# Exploring a minibinder's interface with the copper chaperone PCu(A)C

A histidine sits on a strand of the *Microbulbifer* copper chaperone PCu(A)C, in a site it shares with a second histidine, two methionines and loops bearing leucines and prolines. That surface is the target of a 90-residue minibinder. The structures and binding changes described here all come from computer models, and none is an experimental result.

Target sequence: MKTVVNKGLIAAALLLATAGVTFAQGTALEIGGFVRETLPGLSTSAAYLELKNHAREGRSLTGVEIAQSAQALASLHTTVERDGISRMRPVEALAIPAGQSVKMAPGGLHVMLEGVKLRAGDNLSLRLLFANGEIREVVLPVRGLQADSEHHHHHQHG

Starting binder: MERVRLRLSIRYPESSRARVEAVVAALERFPRARVVEEEDGDIIFVAIAFDAPAGSEGDFTPLIPEDAGLRIEPVPPGAPLFPADFRDLQ

Predicted structure:
Amino acid sequence: MKTVVNKGLIAAALLLATAGVTFAQGTALEIGGFVRETLPGLSTSAAYLELKNHAREGRSLTGVEIAQSAQALASLHTTVERDGISRMRPVEALAIPAGQSVKMAPGGLHVMLEGVKLRAGDNLSLRLLFANGEIREVVLPVRGLQADSEHHHHHQHG
Amino acid sequence: MERVRLRLSIRYPESSRARVEAVVAALERFPRARVVEEEDGDIIFVAIAFDAPAGSEGDFTPLIPEDAGLRIEPVPPGAPLFPADFRDLQ
Repeated sequence: MKTVVNKGLIAAALLLATAGVTFAQGTALEIGGFVRETLPGLSTSAAYLELKNHAREGRSLTGVEIAQSAQALASLHTTVERDGISRMRPVEALAIPAGQSVKMAPGGLHVMLEGVKLRAGDNLSLRLLFANGEIREVVLPVRGLQADSEHHHHHQHG
Repeated sequence: MERVRLRLSIRYPESSRARVEAVVAALERFPRARVVEEEDGDIIFVAIAFDAPAGSEGDFTPLIPEDAGLRIEPVPPGAPLFPADFRDLQ
């Protein structure tokens, strides 16, 4: 098995990105999203991915890792709601069918992050693990919960 | 910035108390935060009302432990912050 090749490929991909060749542009799976800033005193937050599968074959996201920390944990969760009461449930695998997109949003499907300290304006790198053995690294912006217009400004209302 | 007064009602077991208390303490930093708490045997109920950015309602669910239940409701102007049935979490 060539598990060492995957780590070497990740390093080479980072070097290629600095040369203006985006390794994600030629792939069938396009990945983006954002991460929510941690509130003061907490070490839990969430990431919200958007995964667009342009291929003829499905993909199954089975794991997430935080690239900068072996101690921090990432896991898939969804929100189930009945009669206005929400509970979180772990998700073992997220299917992204051929030719389709999955977009996570607050209030639904998310990547739970634990053991993190995240500030708006920073970036977070996640490693996405798929059932077929593929690993994709994505860099996501960290956004504040109150970022829309709370900071500094009193903007006109829409 | 558009804001909404939210009430978060959380039902949780004693084993989750420390985690929920940390969440409540973080939420108390929002404007006009008010908190009530009640225990019934092994189950604890807490409600916190505060001003949040409109559309942020879904951002609070990931903060709550998996063994807890959460209700998020807007509180209209003039409505009571903590009606008698705020503990109605099944």

The binder's first helix rests against target L39, P40 and L42, its second helix meets target R36, P106 and H110, and its fourth strand pairs with the backbone of target S86. Each trial mutates the running best, initially this starting binder.

## G58→D

What happens when a glycine in the binder's second helix becomes aspartate?

Computed binding goes up, and the mutation is kept. G58 makes a backbone hydrogen bond with target G107, whereas D58 lies against target P106 and G107. A side chain may help by covering this loop or by making the helix less flexible.

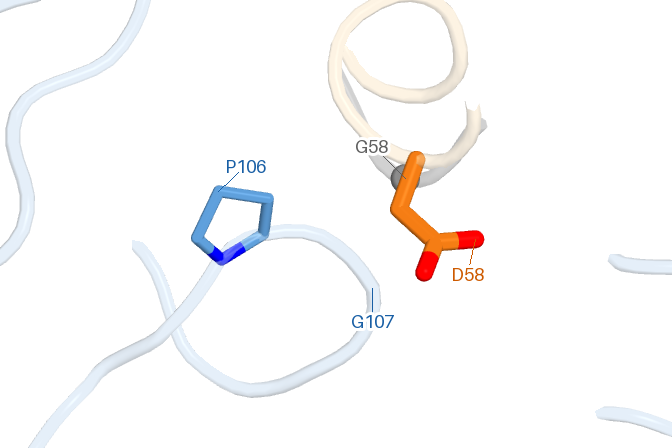
G58→D beside target P106 and G107, with the old residue in gray, the new one in orange and the target's residues in blue. Throughout, dashed lines are the polar contacts of just the one model drawn; the text follows the consensus of the predictions, so the two can differ.

## R29→L and D59→F

How do hydrophobic replacements for two charged residues, one in each helix, fare?

Predicted affinity is lower, so neither stays. Binder L29 touches target P40, as the arginine does. F59 reaches target F34, R36 and Y48 while retaining P106 and L145, but gives up the salt bridge between D59 and target R36. The wider contact may not repay that loss, though the mutation at 29 could also be responsible.

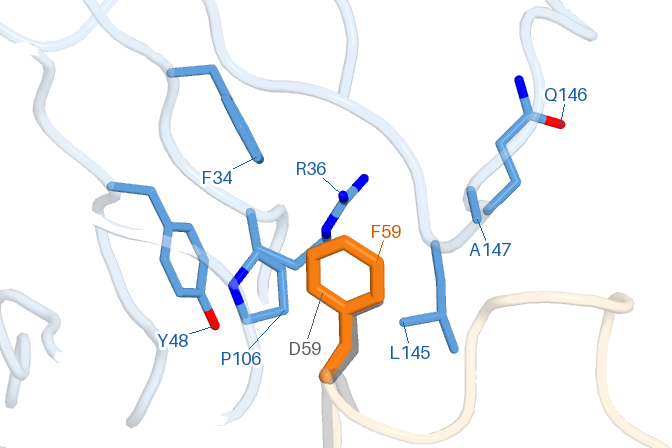
D59→F among target residues including F34, R36, Y48, P106 and L145.

## D58→S and I64→L

What if position 58 takes serine and loop position 64 takes leucine?

Computed binding holds about level, and the running best is unchanged. Binder S58 touches target P106 and makes a backbone hydrogen bond with G107, while L64 only grazes target M88. A negative charge at 58 therefore seems dispensable.

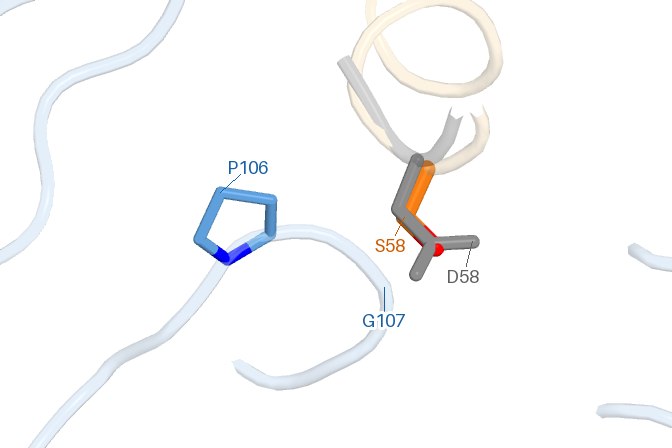
D58→S next to target P106 and G107.

## A22→G, P62→E, L63→D and E66→D

What comes of a glycine in the first helix plus three acidic replacements in and after the second?

Computed binding drops sharply, and the set is discarded. Binder P62 rests on target A46 and H110, whereas E62 hydrogen-bonds to target Y48 and the G107 backbone. D63 stays on target L42, adding a salt bridge with R36 and a hydrogen bond to T44. D66 preserves the bond to target H77, and position 22 remains peripheral.

Binder A26 and F30, however, lose target L39. Stripping water from the new carboxylates may also cost more than their bonds return, but no single mutation can be blamed.

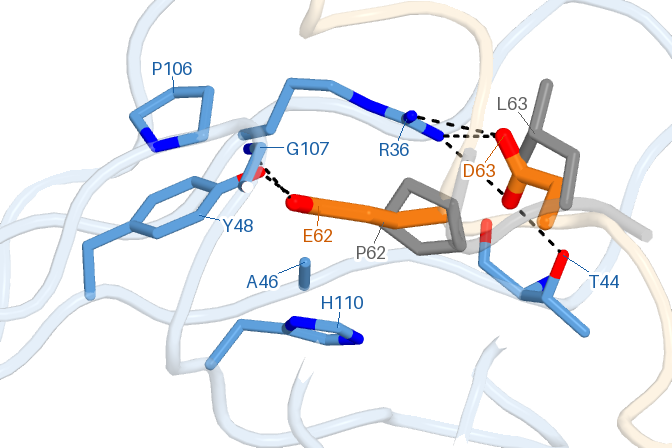
P62→E and L63→D with target R36, T44, A46, Y48, P106, G107 and H110.

## E2→M, V23→A, R29→M and L89→W

How does the binder respond to mutations spread over its first strand, first helix and tail?

The result is lower predicted affinity, and none is retained. Binder M29 and W89 keep their predecessors' partners, target P40 and I85. Position 2 has no lasting contact, and 23 skims target L42 either way. The contacts offer no clear explanation.

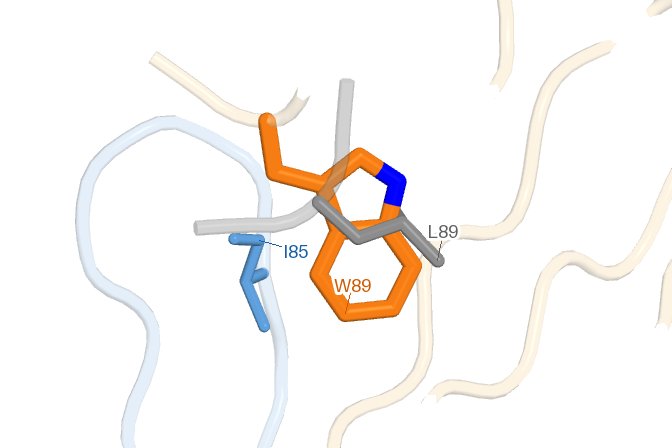
L89→W beside target I85.

## E57→K and T61→I

What do a charge reversal and an isoleucine do in the second helix?

Predicted affinity is higher, and both join the running best. Binder T61 only brushes target T79, S86 and M88, while I61 settles against T79. Position 57 has no stable target contact in either form. The added nonpolar packing is a plausible cause, although the lysine's contribution is not tested separately.

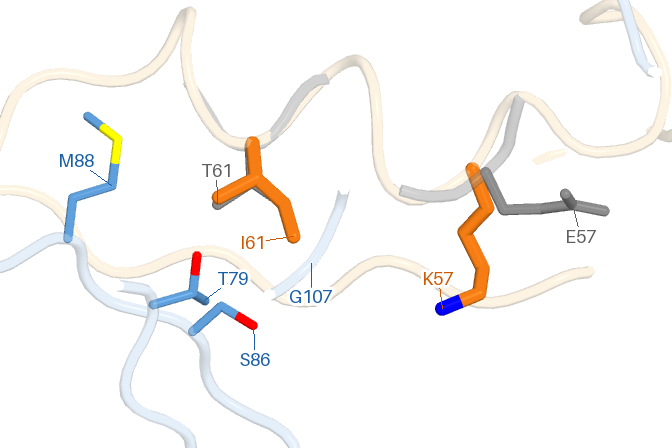
T61→I and E57→K with target T79, S86, M88 and G107.

## A26→H and I61→Y

What is the effect of placing a ring in each helix?

Computed binding falls steeply, and the pair is dropped. In the running best, A26 nestles against target L39 and L42, and I61 against target T79. The variant has no reliable modelled placement, so crowding at either spot is only a guess.

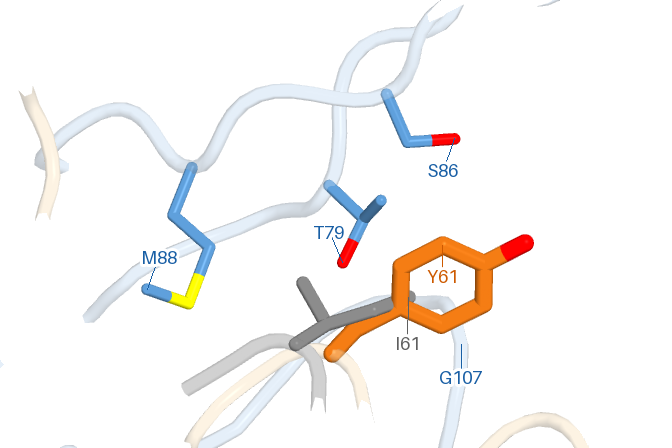
I61→Y near target T79, S86, M88 and G107.

## P77→D

Does it matter if a binder loop exchanges proline for aspartate?

Predicted affinity is essentially unchanged, and the proline stays. Neither residue makes sustained contact with the target, which fits the outcome.

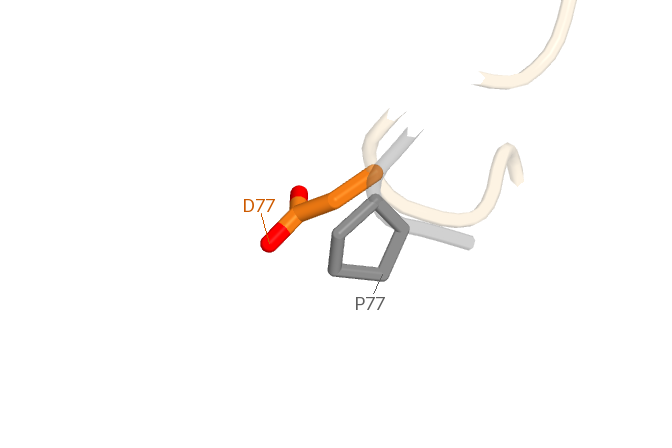
P77→D, with no target residue near enough to draw.

## F45→Y

What does adding a hydroxyl on the binder's third strand do?

Computed binding stays about the same, so F45 remains. Neither ring engages the target consistently, presumably leaving the hydroxyl without a partner there.

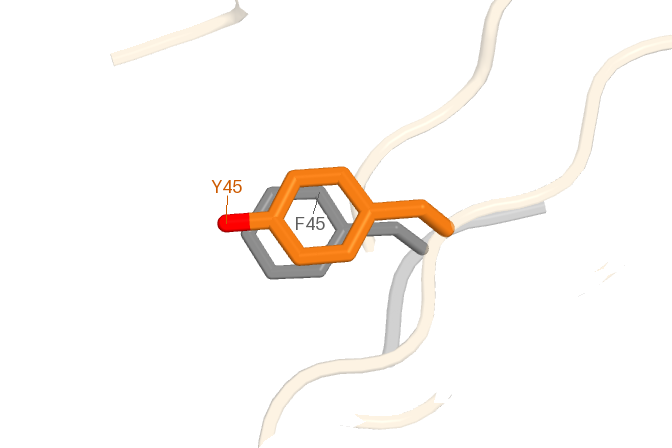
F45→Y, with no target residue within drawing range.

## R29→H

How does histidine compare with arginine in the first helix?

It gives far lower predicted affinity and is set aside. Binder H29 still touches target P40, but the whole binder shifts: I61 leaves target T79, and L63 moves from target L42 to L39 and S45. Arginine's long, charged side chain may help set the binder's orientation, which would also fit the declines in the trials containing leucine or methionine here.

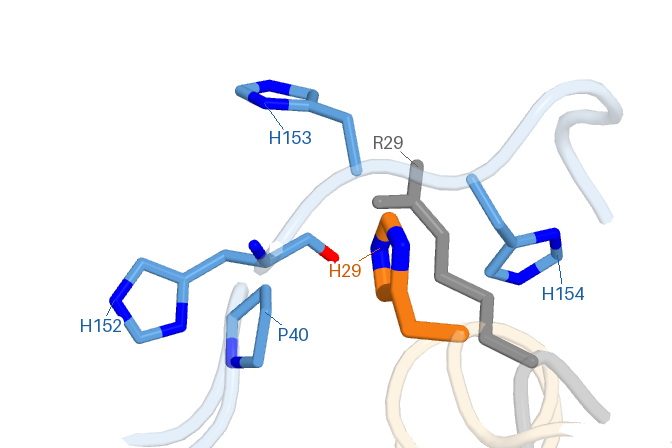
R29→H with target P40 and H152 to H154, the old binder superimposed on the new pose.

## V23→N

What follows when a first-helix valine becomes asparagine?

Computed binding goes down, and valine is retained. Both residues make only glancing contact with target L42, so the interface explains little. Valine may support the binder's own packing, an idea consistent with the earlier trial containing V23→A.

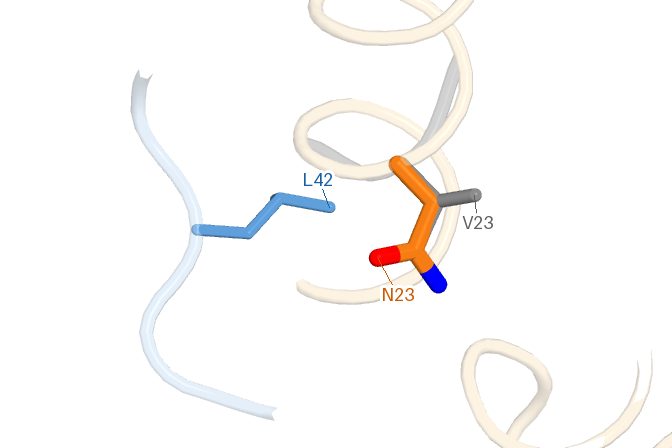
V23→N near target L42.

## A22→V, F60→W, P62→Y and A68→N

What if four side chains grow, across both helices and a loop?

Predicted affinity is much lower, leaving the running best in place. Beforehand, binder F60 rests on target L145 and P62 on target A46 and H110, while A22 and A68 lie at the margins. The variant cannot be placed with confidence. Tyrosine may be too large for the proline's niche, but any of the four could contribute.

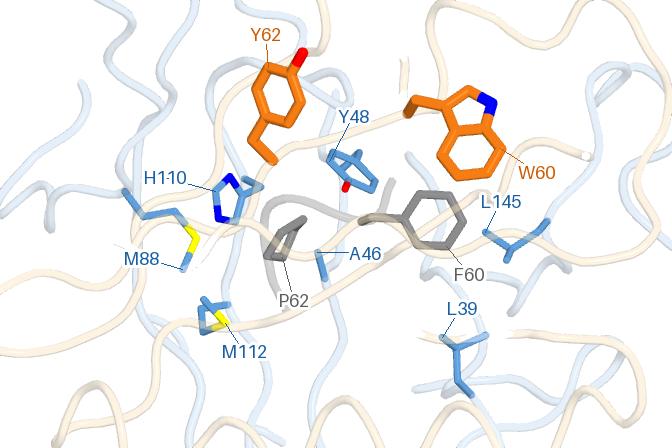
P62→Y and F60→W overlaid on the earlier pose, with target residues including A46, H110, M112 and L145.

## A22→I and D58→E

Where does an isoleucine in the first helix lead when paired with a longer acid in the second?

Computed binding goes far down, and both are rejected. Binder A22 scarcely reaches target L42, and D58 sits against target P106 and G107. With no dependable pose for the variant, its contacts cannot say which mutation matters.

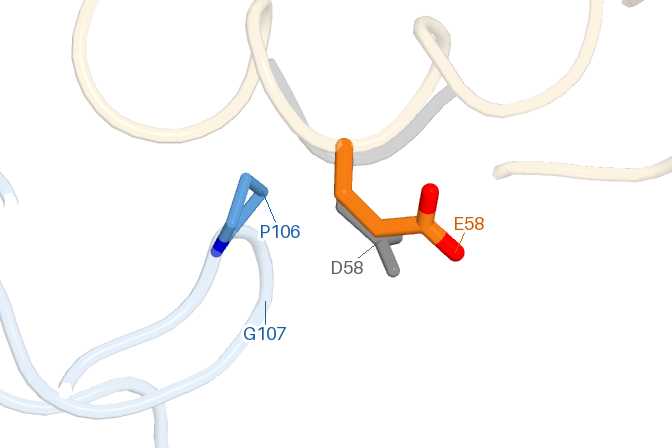
D58→E beside target P106 and G107.

## A22→R, G69→A, L70→I and L89→V

How do two fourth-strand mutations perform alongside one in the first helix and one in the tail?

Computed binding rises, and all four carry forward. Binder A69 rests against target R87, which glycine only skirts. I70 keeps the backbone hydrogen bond with target S86 and now packs against it too. R22 remains marginal at target L42, and V89 has less contact with target I85 than leucine does.

Elsewhere, binder I61 gains target S86, and binder Q90 gains a backbone hydrogen bond to target R87. Replacing glycine and adding a β-branched residue may firm up the strand, though the credit cannot be divided.

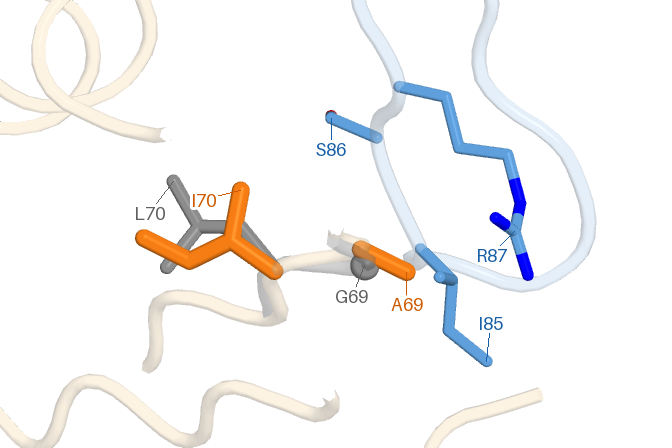
L70→I and G69→A along target I85, S86 and R87.

## I61→W

What does tryptophan alone do at position 61 in the second helix?

Predicted affinity is far lower, so isoleucine stays. Binder W61 keeps target T79 and S86 and adds G107, and binder R19 gains a salt bridge with target E114. Yet binder P62 loses target M112. The bulky ring may unseat its neighbor, and a size limit would also fit the trial containing I61→Y.

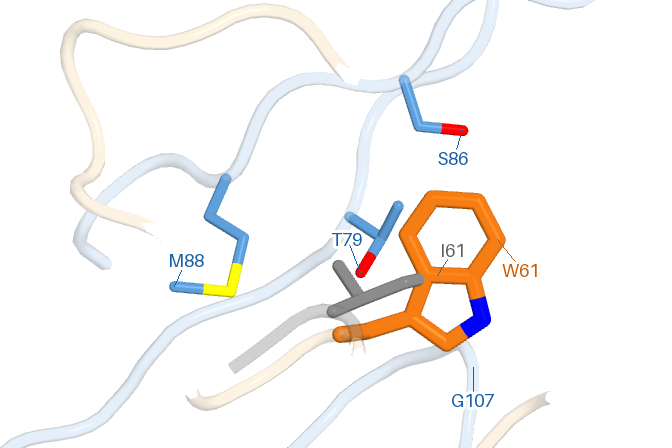
I61→W with target T79, S86, M88 and G107.

## R22→Y and A68→N

What results from tyrosine in the first helix and asparagine in the loop before the fourth strand?

Computed binding declines greatly, and neither is adopted. Binder R22 lightly touches target L42, as A68 does target S86 and R87, and the variant has no trustworthy pose to compare. A68→N appears in two steep declines, which casts suspicion on it without isolating it.

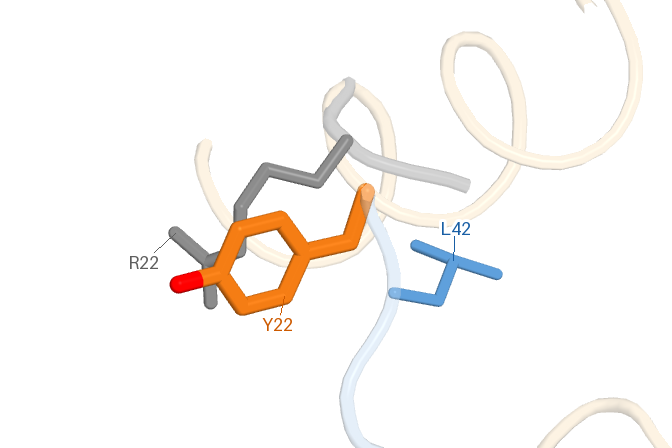
R22→Y overlaid on the earlier pose, near target L42.

## The overall best design

The best design combines A22→R, E57→K, G58→D, T61→I, G69→A, L70→I and L89→V. Its predicted affinity is far higher than the starting binder's, and its interface is modelled with confidence.

Final binder: MERVRLRLSIRYPESSRARVERVVAALERFPRARVVEEEDGDIIFVAIAFDAPAGSKDDFIPLIPEDAAIRIEPVPPGAPLFPADFRDVQ

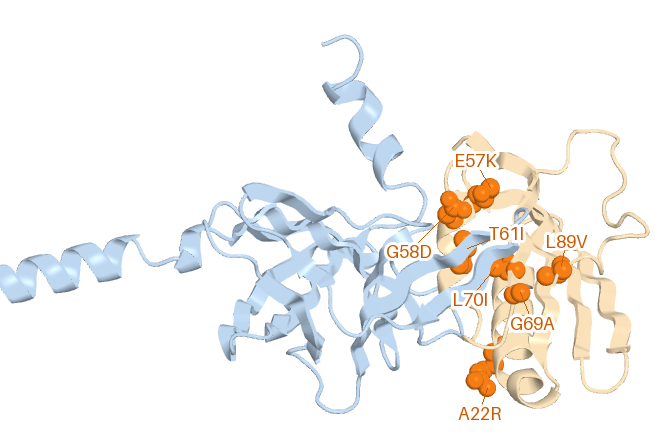
The final complex, with the target in pale blue, the binder in pale orange and side chains that differ from the start as orange spheres.

## What does this target want from a binder?

The predictions favor a closely fitted second helix. It carries a short polar residue at 58 against target P106, aspartate at 59 for target R36, a medium aliphatic residue at 61 for target T79 and S86, and compact proline at 62 against target A46, H110 and M112. Hydrophobic binder residues F60 and L63 cover target L145 and L42, while nearby binder E66 hydrogen-bonds to the target histidine H77.

On the flanks, the models favor keeping binder V23, A26 and R29 by the target's L39 to L42 loop, and placing binder A69 and I70 along target S86 and R87. They disfavor aromatic bulk at 61, histidine at 29 and asparagine at 23. Less certainly, since these come only in combination, they also argue against acids at 62 and 63, rings at 26 and 59, tyrosine at 62 and asparagine at 68. Extra contacts do not appear to raise predicted affinity when they come at the expense of this fit.